A nanobody series against a lactoylglutathione lyase family enzyme

The target was a catechol 2,3-dioxygenase-like lactoylglutathione lyase family enzyme from Actinomycetes.

Target sequence: MIPTLAGVHHLKLPVSDLARSVDWYRTRLGYTVAVEFHEQGVLMGVGLRHPAGGPMLALRLYPEKAAAAAGFDYFSIGVPDKQAMEALAEHLDALGDSHAGVHFATTGWILPELHDPDGHEIRFYTIESHTALGEDTLRVDNPRETAEARERDGHTPQGSA

Starting nanobody, numbered sequentially along the chain: EVQLVESGGGLVKPGGSLRLSCAASGFTLSKYAMAWFRQAPGKEREFVSAIWRLGLTNYADSVKGRFTISRDNAKNSLYLQMNSLRAEDTAVYYCAANMGVIRGTDAGSFDVWGQGTLVTVSS

Structure prediction before any mutation:
């Protein structure tokens, strides 16, 4: 029997500047500060919570690891449906942020290529599914084959824009 | 000696305003998470507002839009501006500092507490 676990406790990202990154996650994504973390009197991290729930997002002051970790989308933030995703894209546009817009993905819609101040890709995925839309949703457990089929049909994660 | 001293409490009519002050001595207030808590008779102490070391602020839903937390680093003081007061705001208000390694807003994580100042909102 596997010992009892409680799921993901928190997610962690290295950042090069705590104040800058806290402001970025607050203004773009609606995070609020839940904790400040210190080591020997020095502020070394900030834990953020989203009002809609989910695990805490911990930002850890570590410039070298932030540079090394840039460019990968380690996790996705949930968005209820395509309409909410398009509203998010408009919000980001109004703030002047670059992103690739809303794209058709394996089981729903995504908004890829938004990067935080350290270059971490913060990707969004809809909770709403397009599984009732056709055969391209039949391979829910095989994302690579679905992405390849979409490329043959002219679809990519960065999409038809 | 590390100490917090509140002042500014009193009797006020509904709809009125008060400004609470909290003077810190023995430490630099702006290096820590600072908060206001309140406790009504027979009730548990509840979170009111916090200002983080980074300067961001949090508010309980019951006071959001009516109360404003601030600090004056030159005076080493914390403030709570309370507007549009209601009978439900009647309580002893406490200033607190969280000096721990992990600084959140649960009451149990605060290390230094003031003596409290009574705010009574009554006709």
């Amino acid at each position: 029997m596997i010992p009892t676990l409680a799921g993901v406790h928190h997610l962690k990202l290295p950042v090069s500047d705590l104040a800058r990154s806290v402001d970025w996650y607050r203004t773009r994504l609606g995070y609020t500060v839940a904790v400040e973390f210190h080591e020997q009197g020095v502020l070394m991290g900030v834990g953020l919570r989203h009002p809609a729930g989910g695990p805490m997002l911990a930002l850890r002051l570590y410039p070298e690891k932030a540079a090394a970790a840039a460019g990968f989308d380690y996790f996705s933030i949930g968005v209820p449906d395509k309409q909410a995703m398009e509203a998010l894209a408009e919000h980001l546009d109004a703030l002047g942020d670059s992103h690739a817009g809303v794209h058709f993905a394996t089981t729903g819609w995504i908004l890829p290529e938004l990067h935080d101040p350290d270059g971490h890709e913060i990707r969004f995925y809809t909770i709403e599914s397009h599984t009732a839309l056709g055969e391209d949703t039949l391979r829910v457990d095989n994302p690579r084959e679905t992405a390849e089929a979409r490329e043959r049909d002219g679809h990519t994660p960065q999409g038809s824009a | 000696e590390v100490q917090l001293v509140e002042s500014g409490g009193g009797l006020v009519k509904p709809g009125g305003s008060l400004r609470l002050s909290c003077a810190a001595s023995g430490f630099t207030l702006s290096k820590y998470a600072m908060a206001w808590f309140r406790q009504a008779p027979g009730k548990e102490r509840e979170f009111v507002s916090a200002i983080w070391r980074l300067g961001l602020t949090n508010y309980a839903d019951s006071v959001k839009g009516r109360f404003t937390i601030s600090r004056d680093n030159a005076k080493n003081s914390l403030y709570l501006q309370m507007n549009s007061l209601r009978a439900e705001d009647t309580a002893v208000y406490y200033c607190a500092a969280n000096m721990g390694v992990i600084r959140g807003t649960d009451a149990g994580s605060f290390d230094v507490w003031g003596q409290g100042t009574l705010v009574t909102v009554s006709s």

All structures and binding outcomes described here were computed predictions, and none was measured in an experiment.

The first step made the mutations Val101Gly, Ile102Val and Arg103Gly in the binder's CDR3 loop. The variant scored below the starting design, which remained the template, the best design so far and the basis for the next step. In the template, Val101 formed a main-chain hydrogen bond with target His38, Ile102 lay against target Phe37, and Arg103 engaged target Glu36 and His38. The variant could not be placed reliably on the target. Lost side-chain contacts and a more flexible loop were both plausible causes, but the mutations could not be judged separately.

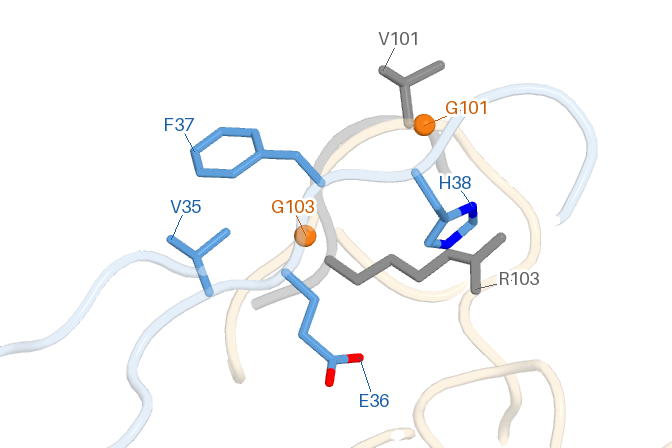
Arg103Gly and Val101Gly near target Val35, Glu36, Phe37 and His38, with old side chains in gray, new ones in orange and target residues in blue. Only one of the repeated predictions is pictured each time, with dashes for its possible hydrogen bonds; only those that persist from model to model count as bonds in the text.

Step 2, Arg103His alone, gave a predicted loss. Arginine had paired its backbone with that of target Glu36, while also resting against target His38 and hydrogen bonding to it. With histidine, the binding geometry became uncertain. The shorter, stiffer side chain probably could not reproduce arginine's reach, despite being able to form hydrogen bonds of its own.

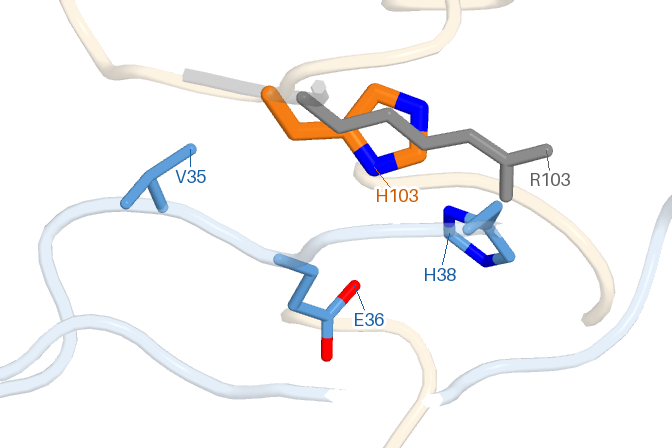
Arg103His beside target Val35, Glu36 and His38.

Step 3 removed the same side chain with Arg103Gly, and this variant also scored below the template. Again no dependable complex emerged. One mutation from the first step was thus enough to cause a predicted loss, which suggested that arginine's contacts with target His38 helped hold the loop in place.

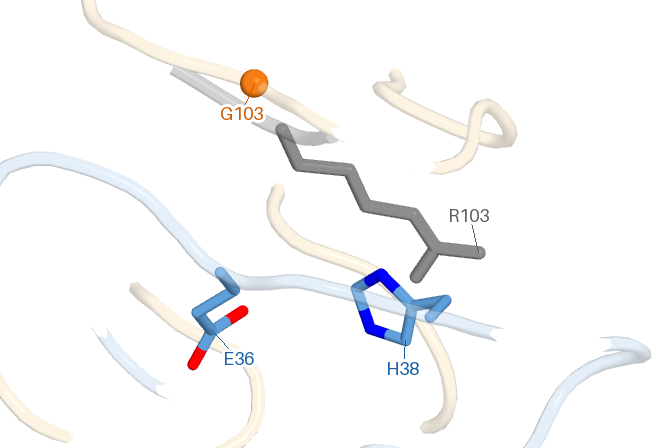
Arg103Gly beside target Glu36 and His38.

Step 4 introduced Arg53Tyr in CDR2 and produced a large predicted gain. Arginine had lain against target His38 and hydrogen bonded both to that residue and to the backbone of target Gly41. Tyrosine gave up those bonds, kept the one from its backbone to target Glu36, and fitted against target His38 and Leu43. A flat aromatic ring can cover a histidine and an aliphatic neighbor without the cost of partly burying a charge, which may have outweighed the lost bonds. This variant became the template.

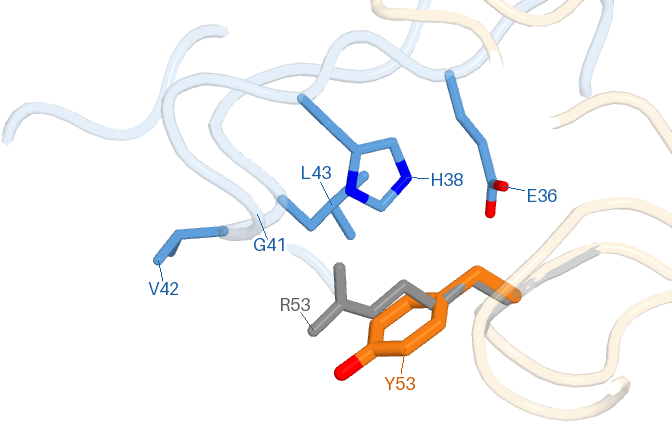
Arg53Tyr among target Glu36, His38, Gly41, Val42 and Leu43.

With Val101Ser in step 5, the nanobody was expected to be a stronger binder, and the mutation was carried forward. Both residues made the same main-chain hydrogen bond with target His38, so the contacts did not explain the difference. A small polar residue may simply have suited the exposure or shape of this part of the loop.

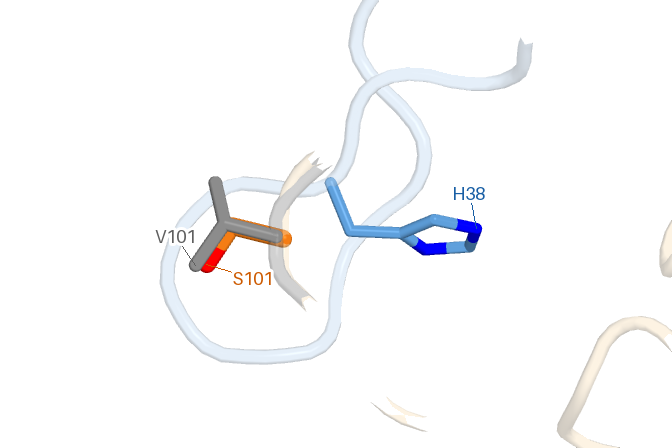
Val101Ser next to target His38.

Step 6 combined Ser101His, Ile102Leu and Arg103Ser, and scored far below the template. The original residues had run along target Glu36, Phe37 and His38, whereas the variant had no well-defined position on the target. Losing Arg103 probably contributed, given the earlier single mutations, but the effects of a bulkier residue at 101 and different branching at 102 were not isolated.

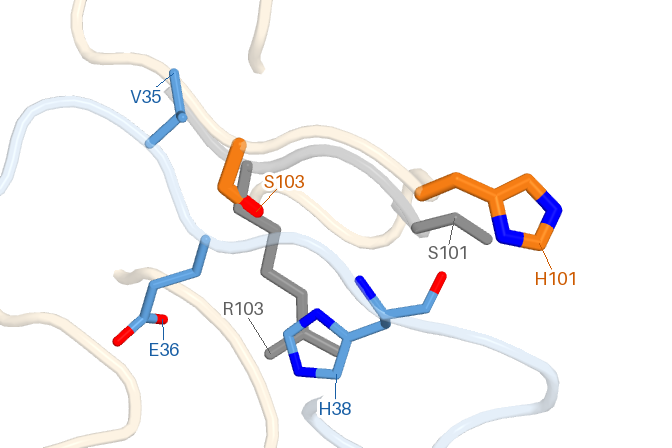
Arg103Ser and Ser101His with target Val35, Glu36 and His38.

Step 7 changed all three binding loops, with Ala33Leu in CDR1, Leu56Val in CDR2 and Gly104Thr in CDR3. The variant scored above the template and replaced it. Binder Ala33 had only grazed target Glu36, and leucine there made no consistent contact. Val56 lay against target Arg26 and Val33, as Leu56 had. Gly104 had merely brushed target Ala34 and Val35, while threonine settled against Val35. Its methyl group offered a reasonable match for that nonpolar residue, although the predicted gain could be credited only to the three mutations together.

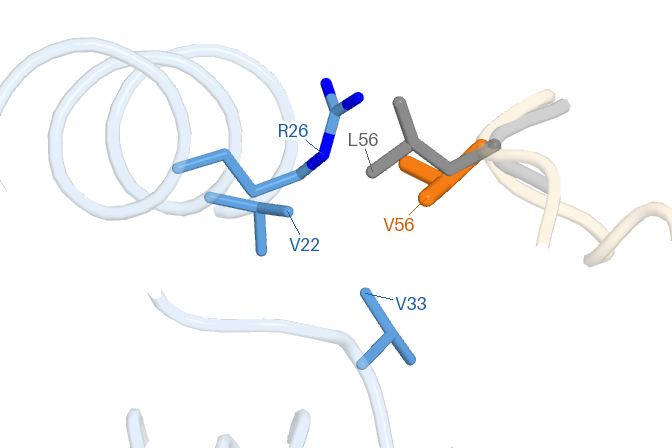
Leu56Val near target Val22, Arg26 and Val33.

Step 8, Trp52Lys in CDR2, brought a large predicted loss. Tryptophan had spread across a target strand, covering Val33, Ala34, Val35 and Glu36, and with lysine the nanobody could no longer be positioned with confidence. A narrow, charged chain was presumably a poor substitute for a broad ring over this mostly nonpolar stretch, even with an acidic residue nearby.

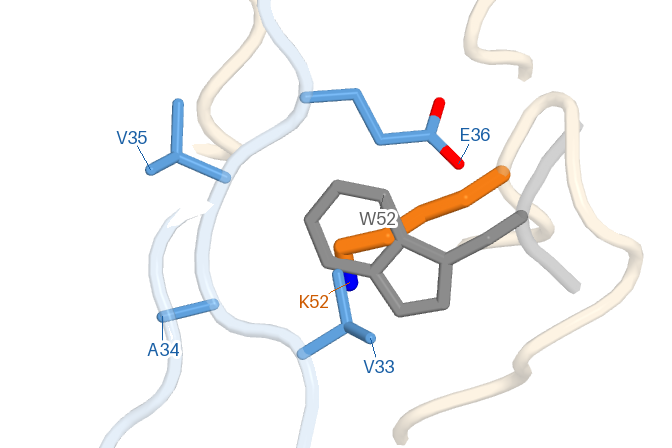
Trp52Lys over target Val33, Ala34, Val35 and Glu36.

After Gly100Leu in CDR3 at step 9, the nanobody was expected to be a much weaker binder. Glycine had made only glancing contact with target His38, and leucine found no lasting partner. Contacts also disappeared in CDR2: binder Leu54 lost its contact with target Val22 and its backbone hydrogen bond to target Glu36, while binder Val56 parted from target Arg26. Glycine takes up little room and permits unusual backbone angles, so its replacement may have reshaped CDR3 and shifted the way the whole nanobody sat.

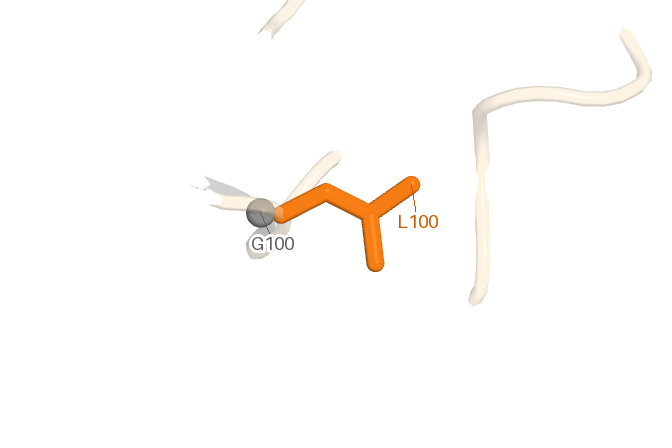
Gly100Leu, with no target residue close enough to be drawn.

Step 10 made Tyr53Thr, Leu54Phe and Ser101Gly together, for a predicted loss. Threonine kept its backbone bond to target Glu36 and added another hydrogen bond to it, but touched only His38 where tyrosine had also reached target Leu43. Phenylalanine retained target Val22 and Leu43 and spread onto Val33, Glu36 and Val46, while giving up leucine's contact with Ala19 and backbone bond to Glu36. Gly101 preserved the main-chain bond with target His38, and binder Arg103 gained a salt bridge to target Glu36. The new interactions apparently did not repay what was lost, though no single mutation could be blamed.

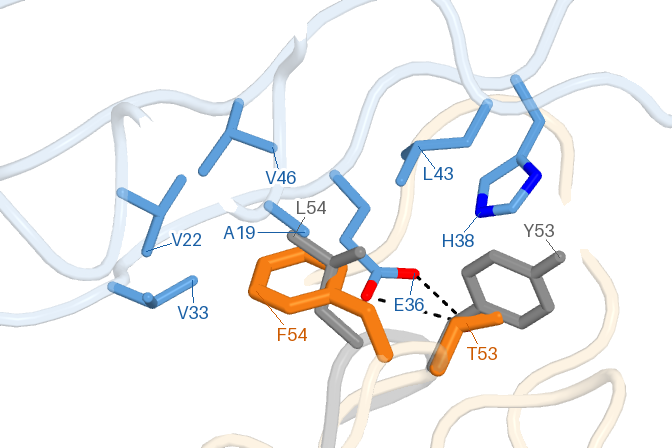
Leu54Phe and Tyr53Thr among target Ala19, Val22, Val33, Glu36, His38, Leu43 and Val46.

In step 11, Ile102Lys scored about level with the template and was not retained. Lysine lay against target Phe37, as isoleucine had, and also reached target Val35. Its methylene chain probably supplied enough nonpolar surface to stand in for isoleucine, something it had seemingly been unable to do for the much broader Trp52.

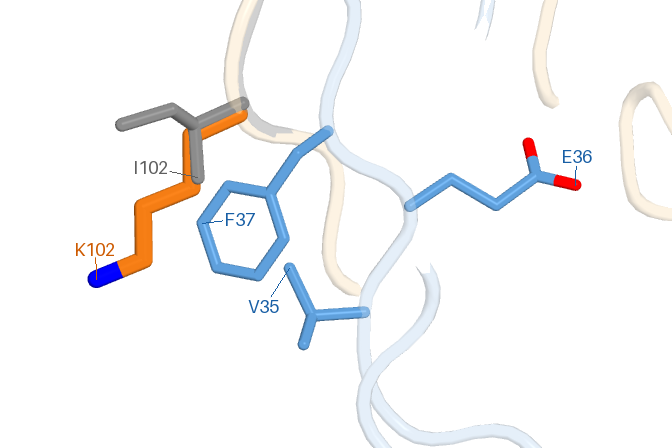
Ile102Lys beside target Val35, Glu36 and Phe37.

Step 12 joined Trp52Tyr, Tyr53Arg and Ser101Gly, and the result was a large predicted loss. Tyr52 touched target Val33 and Glu36 and hydrogen bonded to the Val33 backbone, but no longer covered Ala34 and Val35. Arg53 recovered its bonds to target His38 and Gly41 at the expense of the Leu43 contact. Gly101 kept its main-chain bond, while binder Leu54 lost touch with target Val22. Reversing step 4 was a likely contributor, and the smaller ring at 52 may have added to the cost.

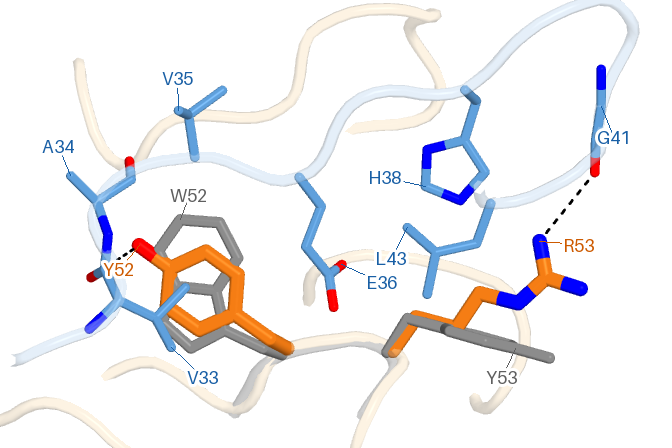
Trp52Tyr and Tyr53Arg with target Val33 through Glu36, His38, Gly41 and Leu43.

Step 13 applied Arg103Gly to the current template, and the variant scored below it. Unlike in step 3, the complex remained well defined. Glycine still paired with the backbone of target Glu36, but the hydrogen bond and close contact with target His38 were gone. This supported the inference that the arginine side chain mattered even when the backbone pairing survived.

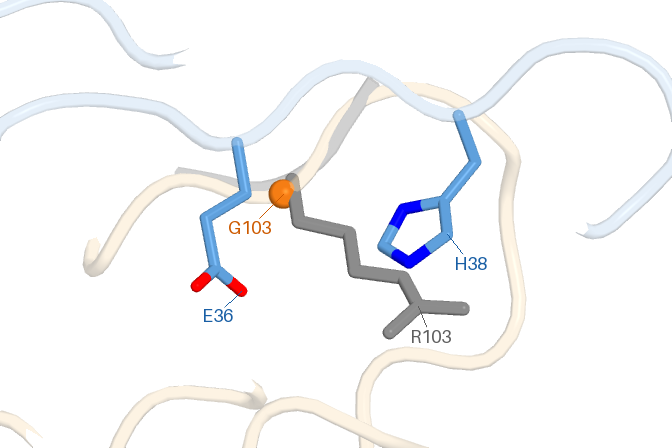
Arg103Gly with target Glu36 and His38.

Step 14 comprised Asn58Gly, Arg103Ser and Thr104Ser, giving what was expected to be a much weaker binder. In the template, Asn58 hydrogen bonded to the backbone of target Val33, Arg103 held target Glu36 and His38, and Thr104 met target Val35. No trustworthy arrangement was found for the variant. Shortening all three side chains probably loosened both CDR2 and CDR3 from the strand, although the share of each was unknown.

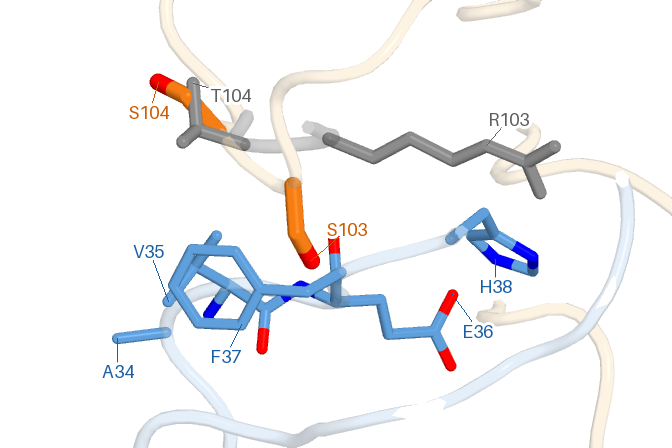
Arg103Ser and Thr104Ser near target Ala34 through His38, with the variant laid onto the template's pose.

Step 15, Val56Ile, left predicted binding about the same, and valine stayed in the template. Isoleucine kept the contacts with target Arg26 and Val33 and extended to target Val22. The site appeared to have room for the extra carbon without any clear benefit from filling it.

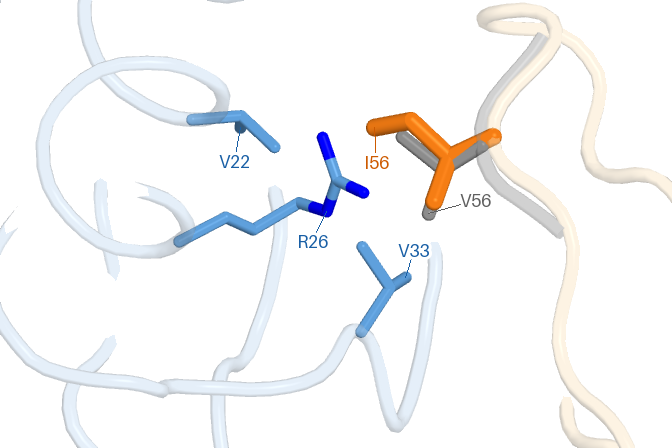
Val56Ile near target Val22, Arg26 and Val33.

Leu54Met, in step 16, gave neither a clear predicted gain nor a loss, and the template was unchanged. Methionine preserved leucine's contacts with target Ala19, Val22 and Leu43 and its backbone bond to Glu36. It also reached target Val46, and binder Arg103 formed a salt bridge with target Glu36. Either aliphatic side chain seemed to suit this nonpolar patch between helix and strand, and the added contacts brought no evident advantage.

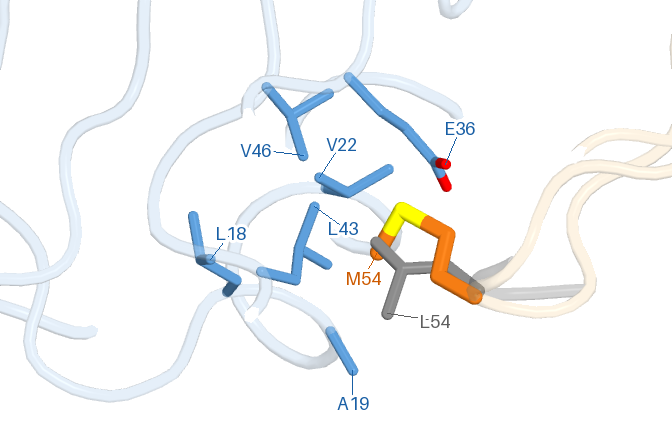
Leu54Met among target Leu18, Ala19, Val22, Glu36, Leu43 and Val46.

The best design overall was the template established in step 7, carrying Ala33Leu, Arg53Tyr, Leu56Val, Val101Ser and Gly104Thr. It scored far above the starting nanobody, and its interface was predicted with confidence.

Final sequence: EVQLVESGGGLVKPGGSLRLSCAASGFTLSKYLMAWFRQAPGKEREFVSAIWYLGVTNYADSVKGRFTISRDNAKNSLYLQMNSLRAEDTAVYYCAANMGSIRTTDAGSFDVWGQGTLVTVSS

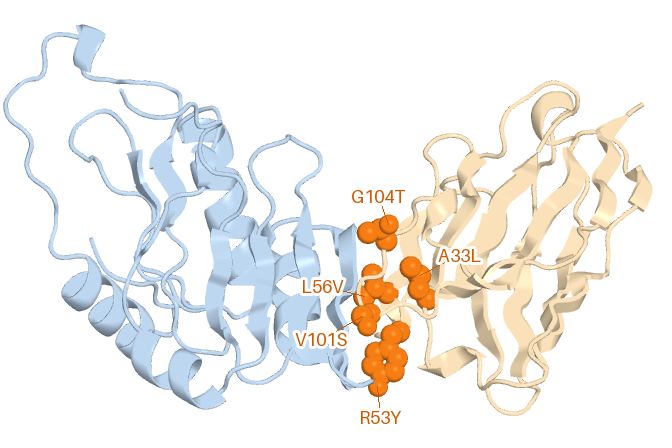
The whole final complex, with the target in pale blue, the binder in pale orange and side chains that differ from the start as orange spheres.

Taken together, the predictions favored a binder that held the target strand from Val33 to His38 with both CDR2 and CDR3. Hydrogen bonds ran from the binder backbone at 53, 54 and 103 to target Glu36, from the backbone at 101 to target His38, and from Asn58 to the backbone of target Val33. The clearest side-chain preferences were for broad, aromatic Trp52 over the strand, Tyr53 against target His38 and Leu43, and long, hydrogen-bonding Arg103 on target His38. Serine was preferred to valine at 101, and glycine strongly to leucine at 100. Other binder positions allowed some choice of nonpolar surface: leucine or methionine at 54, valine or isoleucine at 56, and isoleucine or the chain of lysine at 102. Thr104 met target Val35, although neither it nor Asn58 was tested alone.

The predictions disfavored lysine at 52, arginine at 53, bulk at 100 and shorter residues at 103. They also gave little reason to pursue extra hydrogen bonds or a salt bridge when these came at the cost of aromatic coverage of the target.